Improving a minibinder against an archaeal ATP-binding protein

The target is an ATP-binding protein from Archaea.

Target sequence: MKIIFIRGLPGTGKTAVAEILKTKLPNSELISVDNFKLKSMSKGKDFKTAKNFAYNETLKKLYKFNLMKKDYCIVEELICEEEFLKKLYEFINKTNADHYWFRVMRKLKDLLEVESKRDRKIKNTVEDFNKLKEDTEALKIQGEYLIKNDDLDLTANKILNFLR

Starting binder sequence: MKEKEVKKLIKELKKIAEEGDGKKFDKLFDKIINELLDMKDHPNPIAFFDEVFDAQEVFYEQFFDKYSKKSDKKKKKKKKKKKR

Folding the sequences together gives this model.
């Protein structure tokens, strides 16, 4: 199984890119880690509990898809957490899965514009985005390919060409 | 390893999860995952992964329950000092 990891800040379009890849890759699965966090928090769990639930569900799905002989698995998440990265590499080492890391990026002004249009009580500030960027960059991932997401189809095609 | 032995280890893992012992849990969890990946004599090992990850969810709940109670005690202590 080939695993395509896509990380990026809120508003970078990482989810949309991952969805395009799923439509183009045969025998593939998509894991949107943040959806598990949202599901757990909607049941009244705190963020730390919701995060650990999401990581647990992601790893469970990865093991199941590996046993089902899926050809591709796309995993999209912010990934600021060294603990989760360690667990992902444990899975990779146990299964001998091929893996690829991509970081989808956009200019801060574009992230703030997307955030201003969201219907949310609490919105990310410039300071929040800067901290998320710092935390993301502090976590070094060997072989991570950086992509500016100016066009969704172009970004998806760059990732597809990298797999070939 | 035979299916009966894996079931014994999963039962032990569930016990350790309820105790909240992170070191024992991590060691046994890793062992069970490796055995399930190499389990060629069972037609459908996928169901055992559900049980193993259910035990991990219980472990996290027990760990966070203990941690949350400790944090609440610290918050109450700080509020009392500020009022005096």
């Amino acid at each position: 199984m080939k695993i395509i990891f896509i990380r990026g800040l809120p508003g970078t379009g990482k989810t949309a890119v991952a969805e395009i890849l799923k439509t183009k890759l045969p025998n593939s699965e998509l894991i949107s880690v943040d959806n598990f966090k949202l599901k757990s928090m909607s049941k009244g769990k705190d963020f730390k509990t919701a995060k650990n639930f999401a990581y647990n569900e992601t790893l469970k799905k990865l093991y199941k898809f590996n046993l089902m002989k899926k050809d591709y698995c796309i995993v999209e998440e912010l990934i600021c957490e060294e603990e989760f990265l360690k667990k992902l590499y444990e899975f990779i080492n146990k299964t001998n899965a091929d893996h690829y890391w991509f970081r989808v990026m956009r200019k801060l002004k574009d992230l703030l514009e997307v955030e201003s249009k969201r219907d949310r009580k609490i919105k990310n500030t410039v300071e929040d985005f800067n901290k998320l960027k710092e935390d993301t960059e502090a976590l070094k991932i060997q072989g991570e390919y950086l992509i500016k997401n100016d066009d969704l189809d172009l970004t998806a095609n760059k990732i597809l060409n990298f797999l070939r | 390893m035979k299916e009966k032995e894996v079931k014994k280890l999963i039962k032990e893992l569930k016990k350790i999860a309820e105790e909240g012992d992170g070191k024992k849990f991590d060691k046994l969890f890793d062992k069970i995952i490796n055995e399930l990946l190499d389990m060629k004599d069972h037609p459908n090992p996928i169901a055992f992964f559900d049980e193993v990850f259910d035990a991990q969810e219980v472990f996290y709940e027990q760990f966070f329950d203990k941690y949350s109670k400790k944090s609440d005690k610290k918050k109450k202590k700080k509020k009392k000092k500020k009022k005096r």

All structures here were computed, as was every gain, loss or tie in binding; nothing was measured.

1. The first mutant combined L37F, F53I and Y67K. In the starting design, which served as the reference, Leu37 on binder helix 2 lay against target Tyr63, Lys94 and Thr95. On helix 3, binder Phe53 touched target Asn56, Leu59, Lys60 and Tyr63 and made a backbone hydrogen bond to Asn56, while Tyr67 grazed target Lys48. Predicted affinity decreased, and the reference was kept. The mutant could not be placed reliably, so its contacts were unknown. Losing the broad aromatic surface at position 53 was a plausible cause, but any of the three mutations could have contributed.

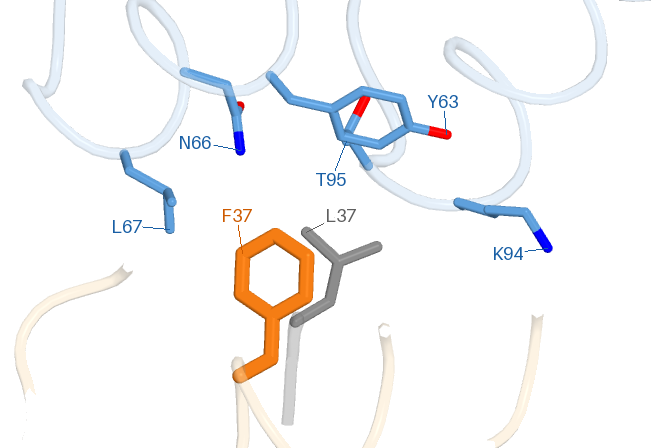
L37F, overlaid on the reference pose, near target Tyr63, Lys94 and Thr95, with the old side chain gray, the new one orange and target residues blue. Only one of the repeated predictions is pictured each time, with dashes for its possible hydrogen bonds; some don't hold up in repeat predictions, and the text doesn't count them.

2. D30K, L37Q and E57R were tried together. Binder Asp30, on helix 2, formed a salt bridge with target Lys94, and Leu37 touched the same lysine along with Tyr63 and Thr95. Binder Glu57, on helix 3, rested against target Phe53. The set was predicted to diminish binding and was dropped. No dependable model of the complex emerged. A lysine at position 30 might have repelled target Lys94, and a polar glutamine might have suited the tyrosine ring less well than leucine did.

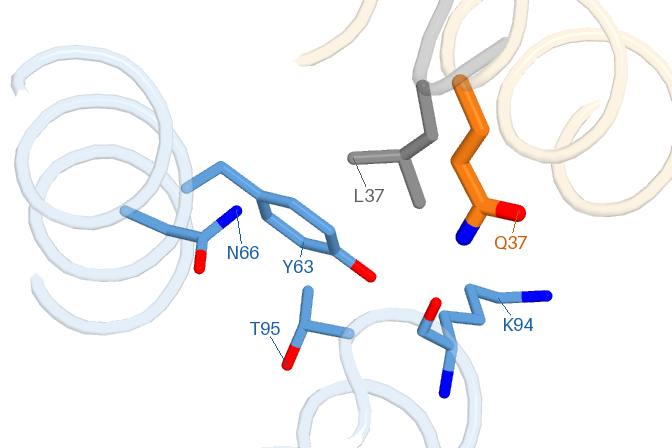
L37Q, overlaid on the reference pose, with target Tyr63, Asn66, Lys94 and Thr95.

3. This mutant paired L37F with F64D and Y67R. Binder Leu37 met target Tyr63, Lys94 and Thr95, while farther along the binder Phe64 leaned on target Lys48 and Asn52, and Tyr67 brushed Lys48. The reference stayed, because predicted affinity decreased. The binding arrangement was again uncertain. Every mutant that replaced Leu37 had fared poorly, which suggested that leucine fitted there, although it was never changed alone.

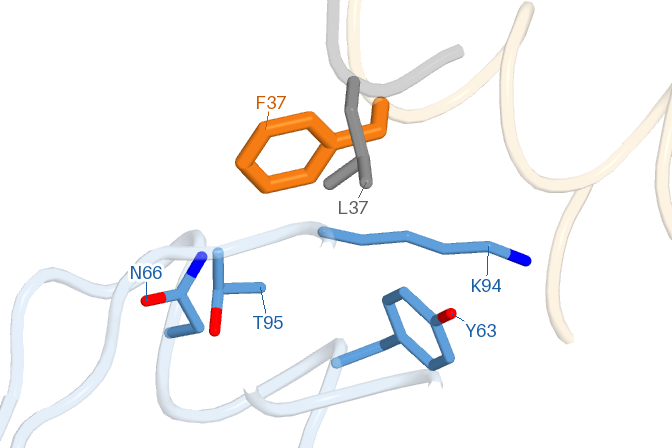
L37F with target Tyr63, Asn66, Lys94 and Thr95.

4. I46L and Q56I both altered binder helix 3. Ile46 nestled against target Lys64 and Leu67, and Gln56 lay alongside target Asn56. Together they were predicted to diminish binding, and neither was kept. With no trustworthy structure, the cause remained open. The first mutation only moved a branch in a hydrophobic side chain, whereas the second removed an amide from a polar neighborhood and was chemically the larger change.

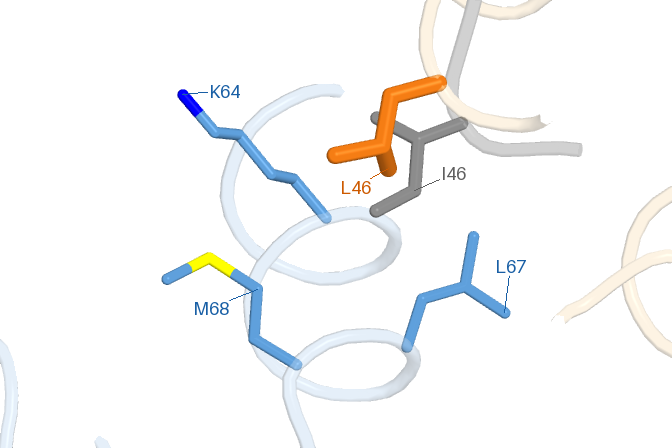
I46L with target Lys64, Leu67 and Met68.

5. I33V shortened a helix 2 side chain by one carbon. Binder Ile33 was in contact with target Tyr63 and Lys94. Predicted affinity decreased, so isoleucine stayed. The mutant's position on the target was unresolved, but this time the loss belonged to a single mutation. Valine may have been too short to fill the space beside the tyrosine ring and the lysine's hydrocarbon stem.

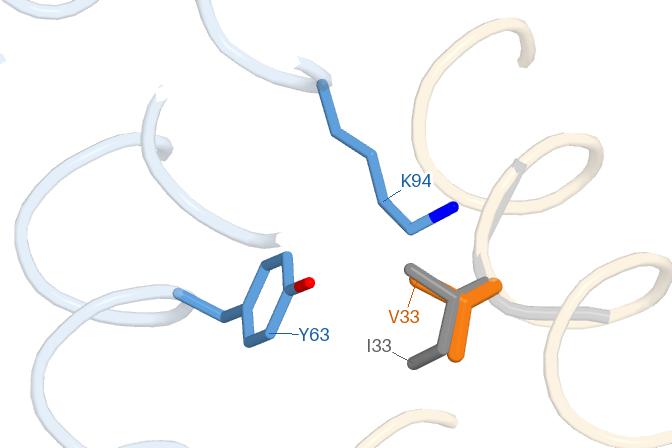
I33V, overlaid on the reference pose, with target Tyr63 and Lys94.

6. E57N replaced the binder glutamate that rested on target Phe53 with a shorter, neutral amide. It was predicted to boost binding, and the mutant became the reference. Binder Asn57 still touched target Phe53, and it added hydrogen bonds to target Asn56 and Glu57. The likely advantage was that an amide can donate a hydrogen bond to a carboxylate, which a second carboxylate would repel. The gain came even though binder Asp54 now sat close to the like charge of target Glu57.

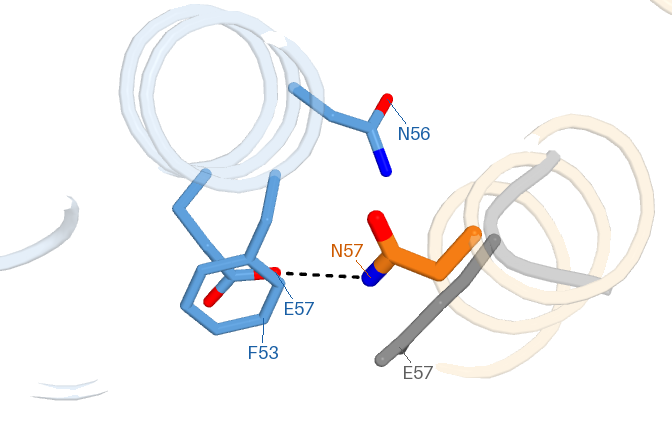
E57N with target Phe53, Asn56 and Glu57.

7. Y60N and K75F came next, both on binder helix 3. In the reference, Tyr60 lay across target Asn52 and Asn56, while Lys75 had no lasting contact with the target. Predicted affinity increased, and both mutations were carried forward. Binder Asn60 only skimmed target Asn52, and Phe75 stayed clear of the interface. These contacts did not explain the gain, although a smaller residue at position 60 might have let the helix settle more comfortably.

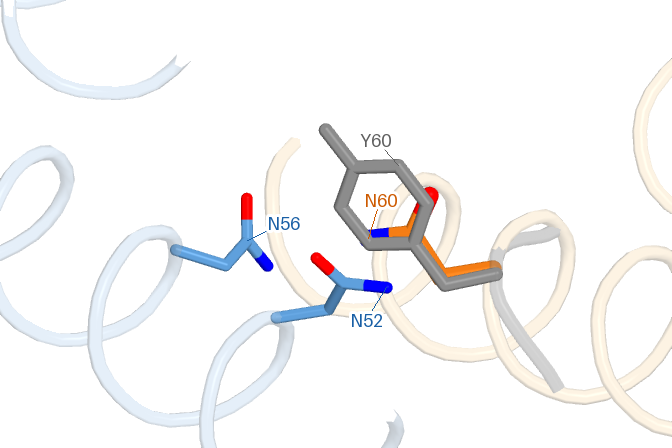
Y60N with target Asn52 and Asn56.

8. The next mutant carried I33A, P45D and D54L. Binder Ile33 sat against target Tyr63 and Lys94, Pro45 on helix 3 lightly touched target Leu67, and Asp54 was near target Glu57. The combination was predicted to diminish binding sharply and was discarded. No credible complex was obtained. Alanine cut position 33 back further than valine had, which made it a likely contributor, and a charge beside target Leu67 may have added to the cost. Any benefit of removing the Asp54 repulsion was hidden.

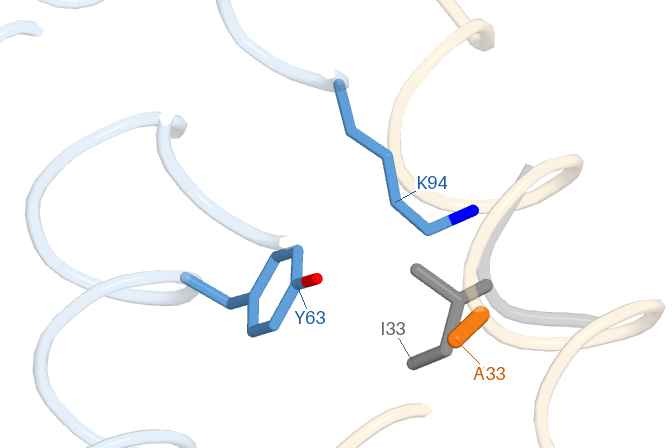
I33A, overlaid on the reference pose, with target Tyr63 and Lys94.

9. K40S and N57S introduced two serines. Binder Lys40, in a loop, made no persistent target contact, whereas Asn57 was hydrogen-bonded to target Asn56 and Glu57. A large decrease in predicted affinity followed, and the reference stood. The binder shifted, and its Ser57 kept the bond to Asn56 but lost the one to Glu57. Ser40 remained out of contact, and binder Asp54 moved away from target Glu57. Serine was probably too short to stand in for asparagine, though an indirect effect of K40S could not be excluded.

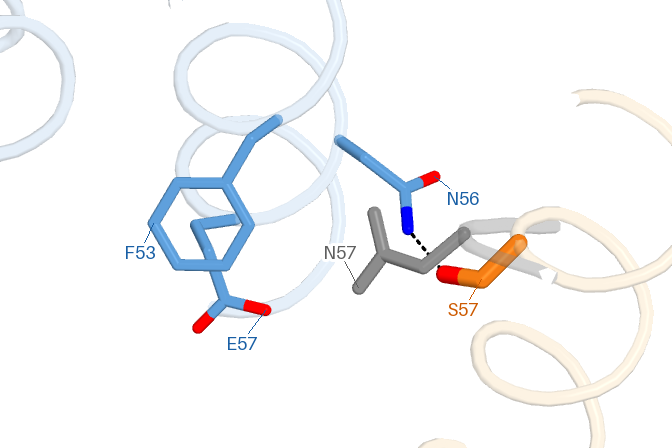
N57S with target Phe53, Asn56 and Glu57.

10. F49L and F64L exchanged two aromatic rings on binder helix 3 for leucines. Phe49 touched target Tyr63 and Leu67, and Phe64 touched target Lys48. The pair was predicted to boost binding, giving a new reference. Binder Leu49 kept its predecessor's partners and added target Lys64, while Leu64 reached target Thr49 and Asn52 as well as Lys48. Binder Ile46 also gained target Met68, and Asp54 was no longer close to target Glu57. The smaller, still hydrophobic side chains seemed to allow a closer fit, but their contributions could not be separated.

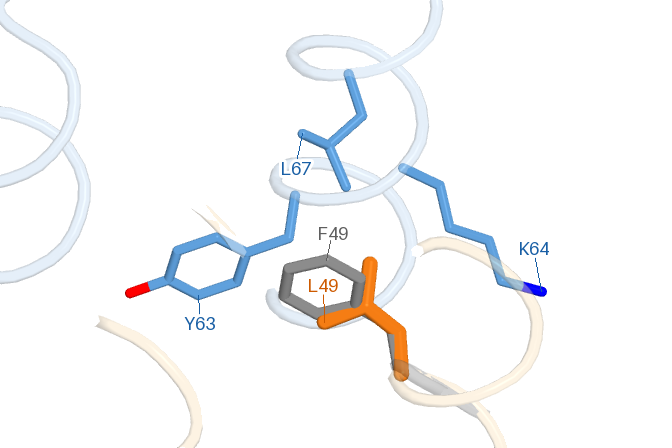
F49L with target Tyr63, Lys64 and Leu67.

11. F29H changed a residue on binder helix 2 that had no regular contact with the target. Predicted affinity was essentially unchanged, and the reference was retained. His29 did not engage the target either, yet the binder moved. Its Asp54 gained a salt bridge to target Lys60 but returned near Glu57. Binder Phe53 no longer nestled against target Asn56, and Leu64 left target Lys48 and Thr49. These gains and losses may have cancelled.

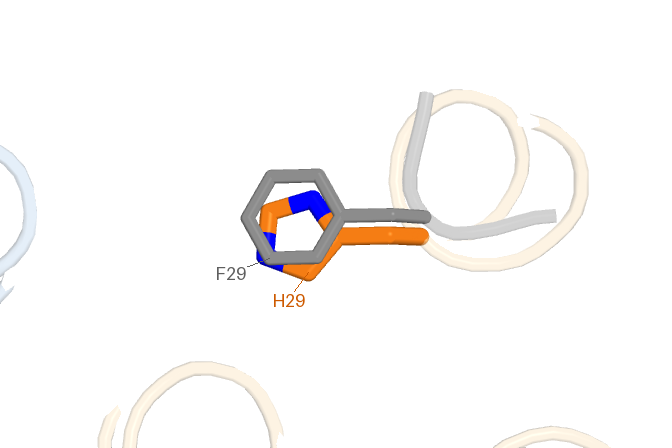
F29H, with no target residue near enough to be drawn.

12. I46L was tried again, now with K69E and K74H. Binder Ile46 contacted target Lys64, Leu67 and Met68, while the two helix 3 lysines had no steady partners on the target. The mutant was predicted to preserve binding and was not adopted. Leu46 touched the same residues as isoleucine, and the other two positions stayed unengaged. The binder shifted, taking its Leu64 away from target Lys48 and Thr49. Position 46 apparently tolerated either isomer here, which cast suspicion on Q56I in mutant 4.

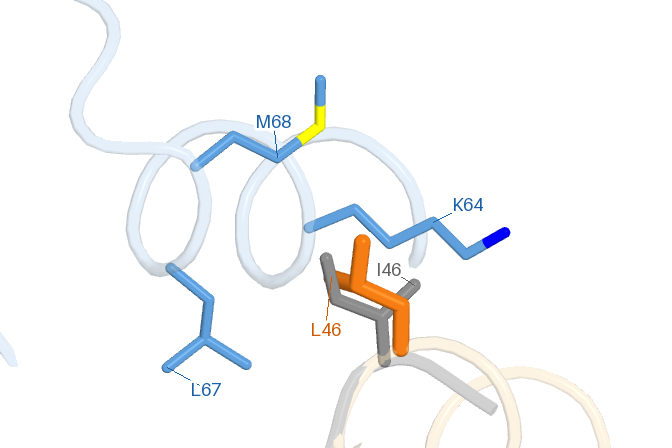
I46L with target Lys64, Leu67 and Met68.

13. D30S, P45V and D50E were combined. Binder Asp30 formed a salt bridge with target Lys94, Pro45 rested on target Leu67, and Asp50, on helix 3, bridged to target Lys60 and Lys64. Predicted affinity increased, and all three entered the reference. Ser30 hydrogen-bonded to Lys94, Val45 kept the Leu67 contact, and Glu50 only grazed its two lysines. As the binder repositioned, its loop residue Asp41 gained a salt bridge to target Lys69, while Ile46 lost target Met68 and Leu64 lost target Lys48 and Thr49. The contacts did not readily explain the gain. Exposed salt bridges often contribute little because water competes for both partners, so the original ones may have been cheap to give up.

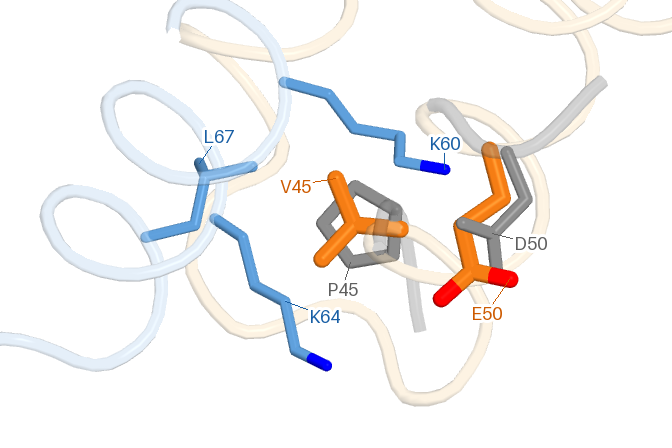
D50E and P45V with target Lys60, Lys64 and Leu67.

14. D41A and N60I replaced two polar binder residues with nonpolar ones. Asp41 was paired with target Lys69, and Asn60 made slight contact with target Asn52. This mutant was predicted to diminish binding and was set aside. Ala41 lost hold of the target, while Ile60 pressed more fully against Asn52. Binder Asn57 gained contact with target Phe53, Leu64 regained target Lys48, and Ile46 traded target Leu67 for Met68. The added packing apparently failed to offset the lost salt bridge, or a hydrophobic residue beside Asn52 was itself unfavorable.

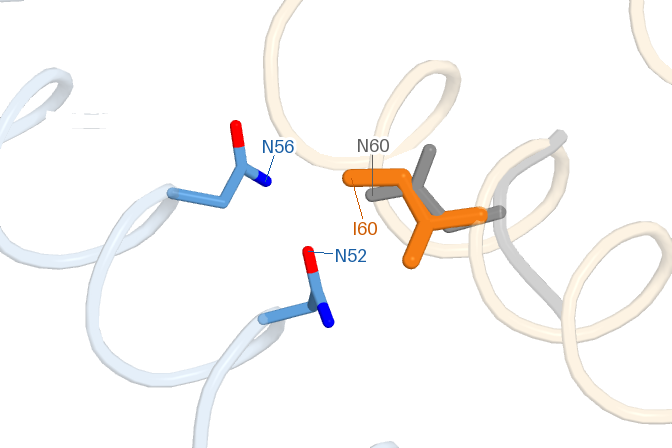
N60I with target Asn52 and Asn56.

15. N34D put a negative charge on binder helix 2, where Asn34 hydrogen-bonded to target Lys94. Predicted affinity held about level, so asparagine remained. Asp34 formed a salt bridge with Lys94, and binder Leu64 recovered its contacts with target Lys48 and Thr49. As at position 30, a neutral hydrogen-bond partner seemed sufficient for this lysine, perhaps because a charged group costs more to pull out of water.

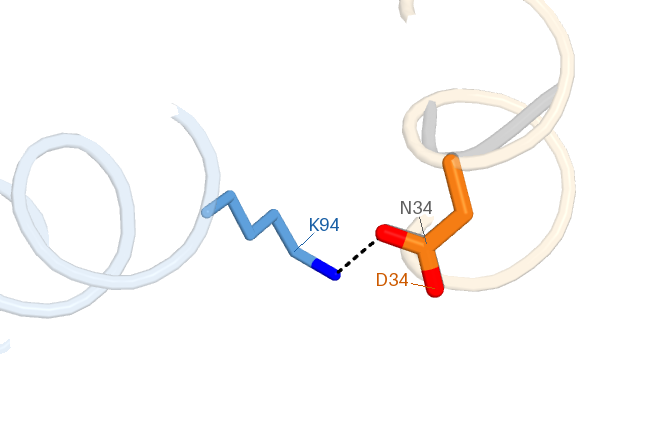
N34D with target Lys94.

16. Q56I was tested alongside S68E, both on binder helix 3. Gln56 lay against target Asn56, and Ser68 had no stable target contact. Predicted affinity decreased, leaving the reference in place. Ile56 still touched target Asn56, and Glu68 found no partner, but binder Phe53 and Asn57 both lost their hydrogen bonds to Asn56. The branched, nonpolar isoleucine probably disturbed this polar cluster. That would also fit mutant 4, although Q56I was never tested alone.

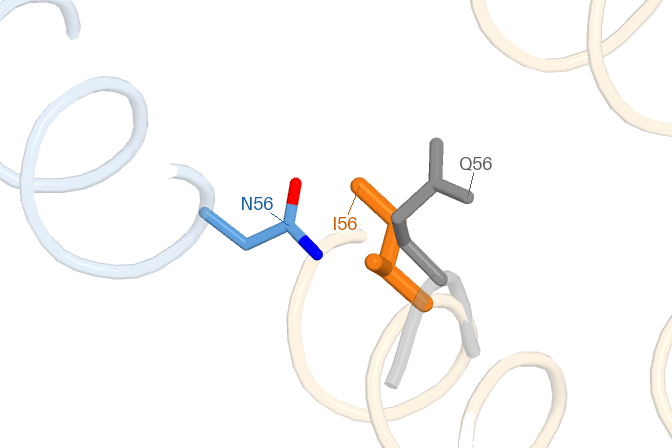
Q56I with target Asn56.

The best design overall was mutant 13, which carried D30S, P45V, F49L, D50E, E57N, Y60N, F64L and K75F. Its predicted affinity was far above that of the starting design, and its interface was modelled with confidence.

Final binder sequence: MKEKEVKKLIKELKKIAEEGDGKKFDKLFSKIINELLDMKDHPNVIAFLEEVFDAQNVFNEQFLDKYSKKSDKKFKKKKKKKKR

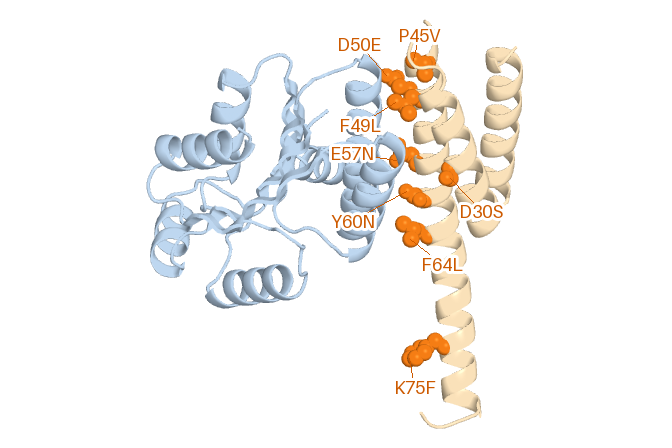
The final complex, with the target pale blue, the binder pale orange and the side chains that differ from the start shown as orange spheres.

Against this target, the predictions favored a hydrophobic surface around target Tyr63 and Leu67, supplied by binder Ile33, Leu37, Val45, Ile46, Leu49 and Phe53. Position 33 preferred the full length of isoleucine, while position 46 also accepted leucine. Leucine at 49 and 64 together outperformed phenylalanine. Leu37 and Phe53 appeared worth keeping, though they were only replaced in combinations.

Around target Asn56, the models favored amides at binder positions 56 and 57, and designs with asparagine at 60. Neutral hydrogen-bond partners at 30 and 34 were enough for target Lys94, and the best design had an acid at 41 facing target Lys69. The changes to avoid, on these predictions, were shortening Ile33, placing glutamate or serine at 57, and crowding the polar patch with isoleucine at 56. Extra contacts or salt bridges alone did not reliably increase predicted affinity.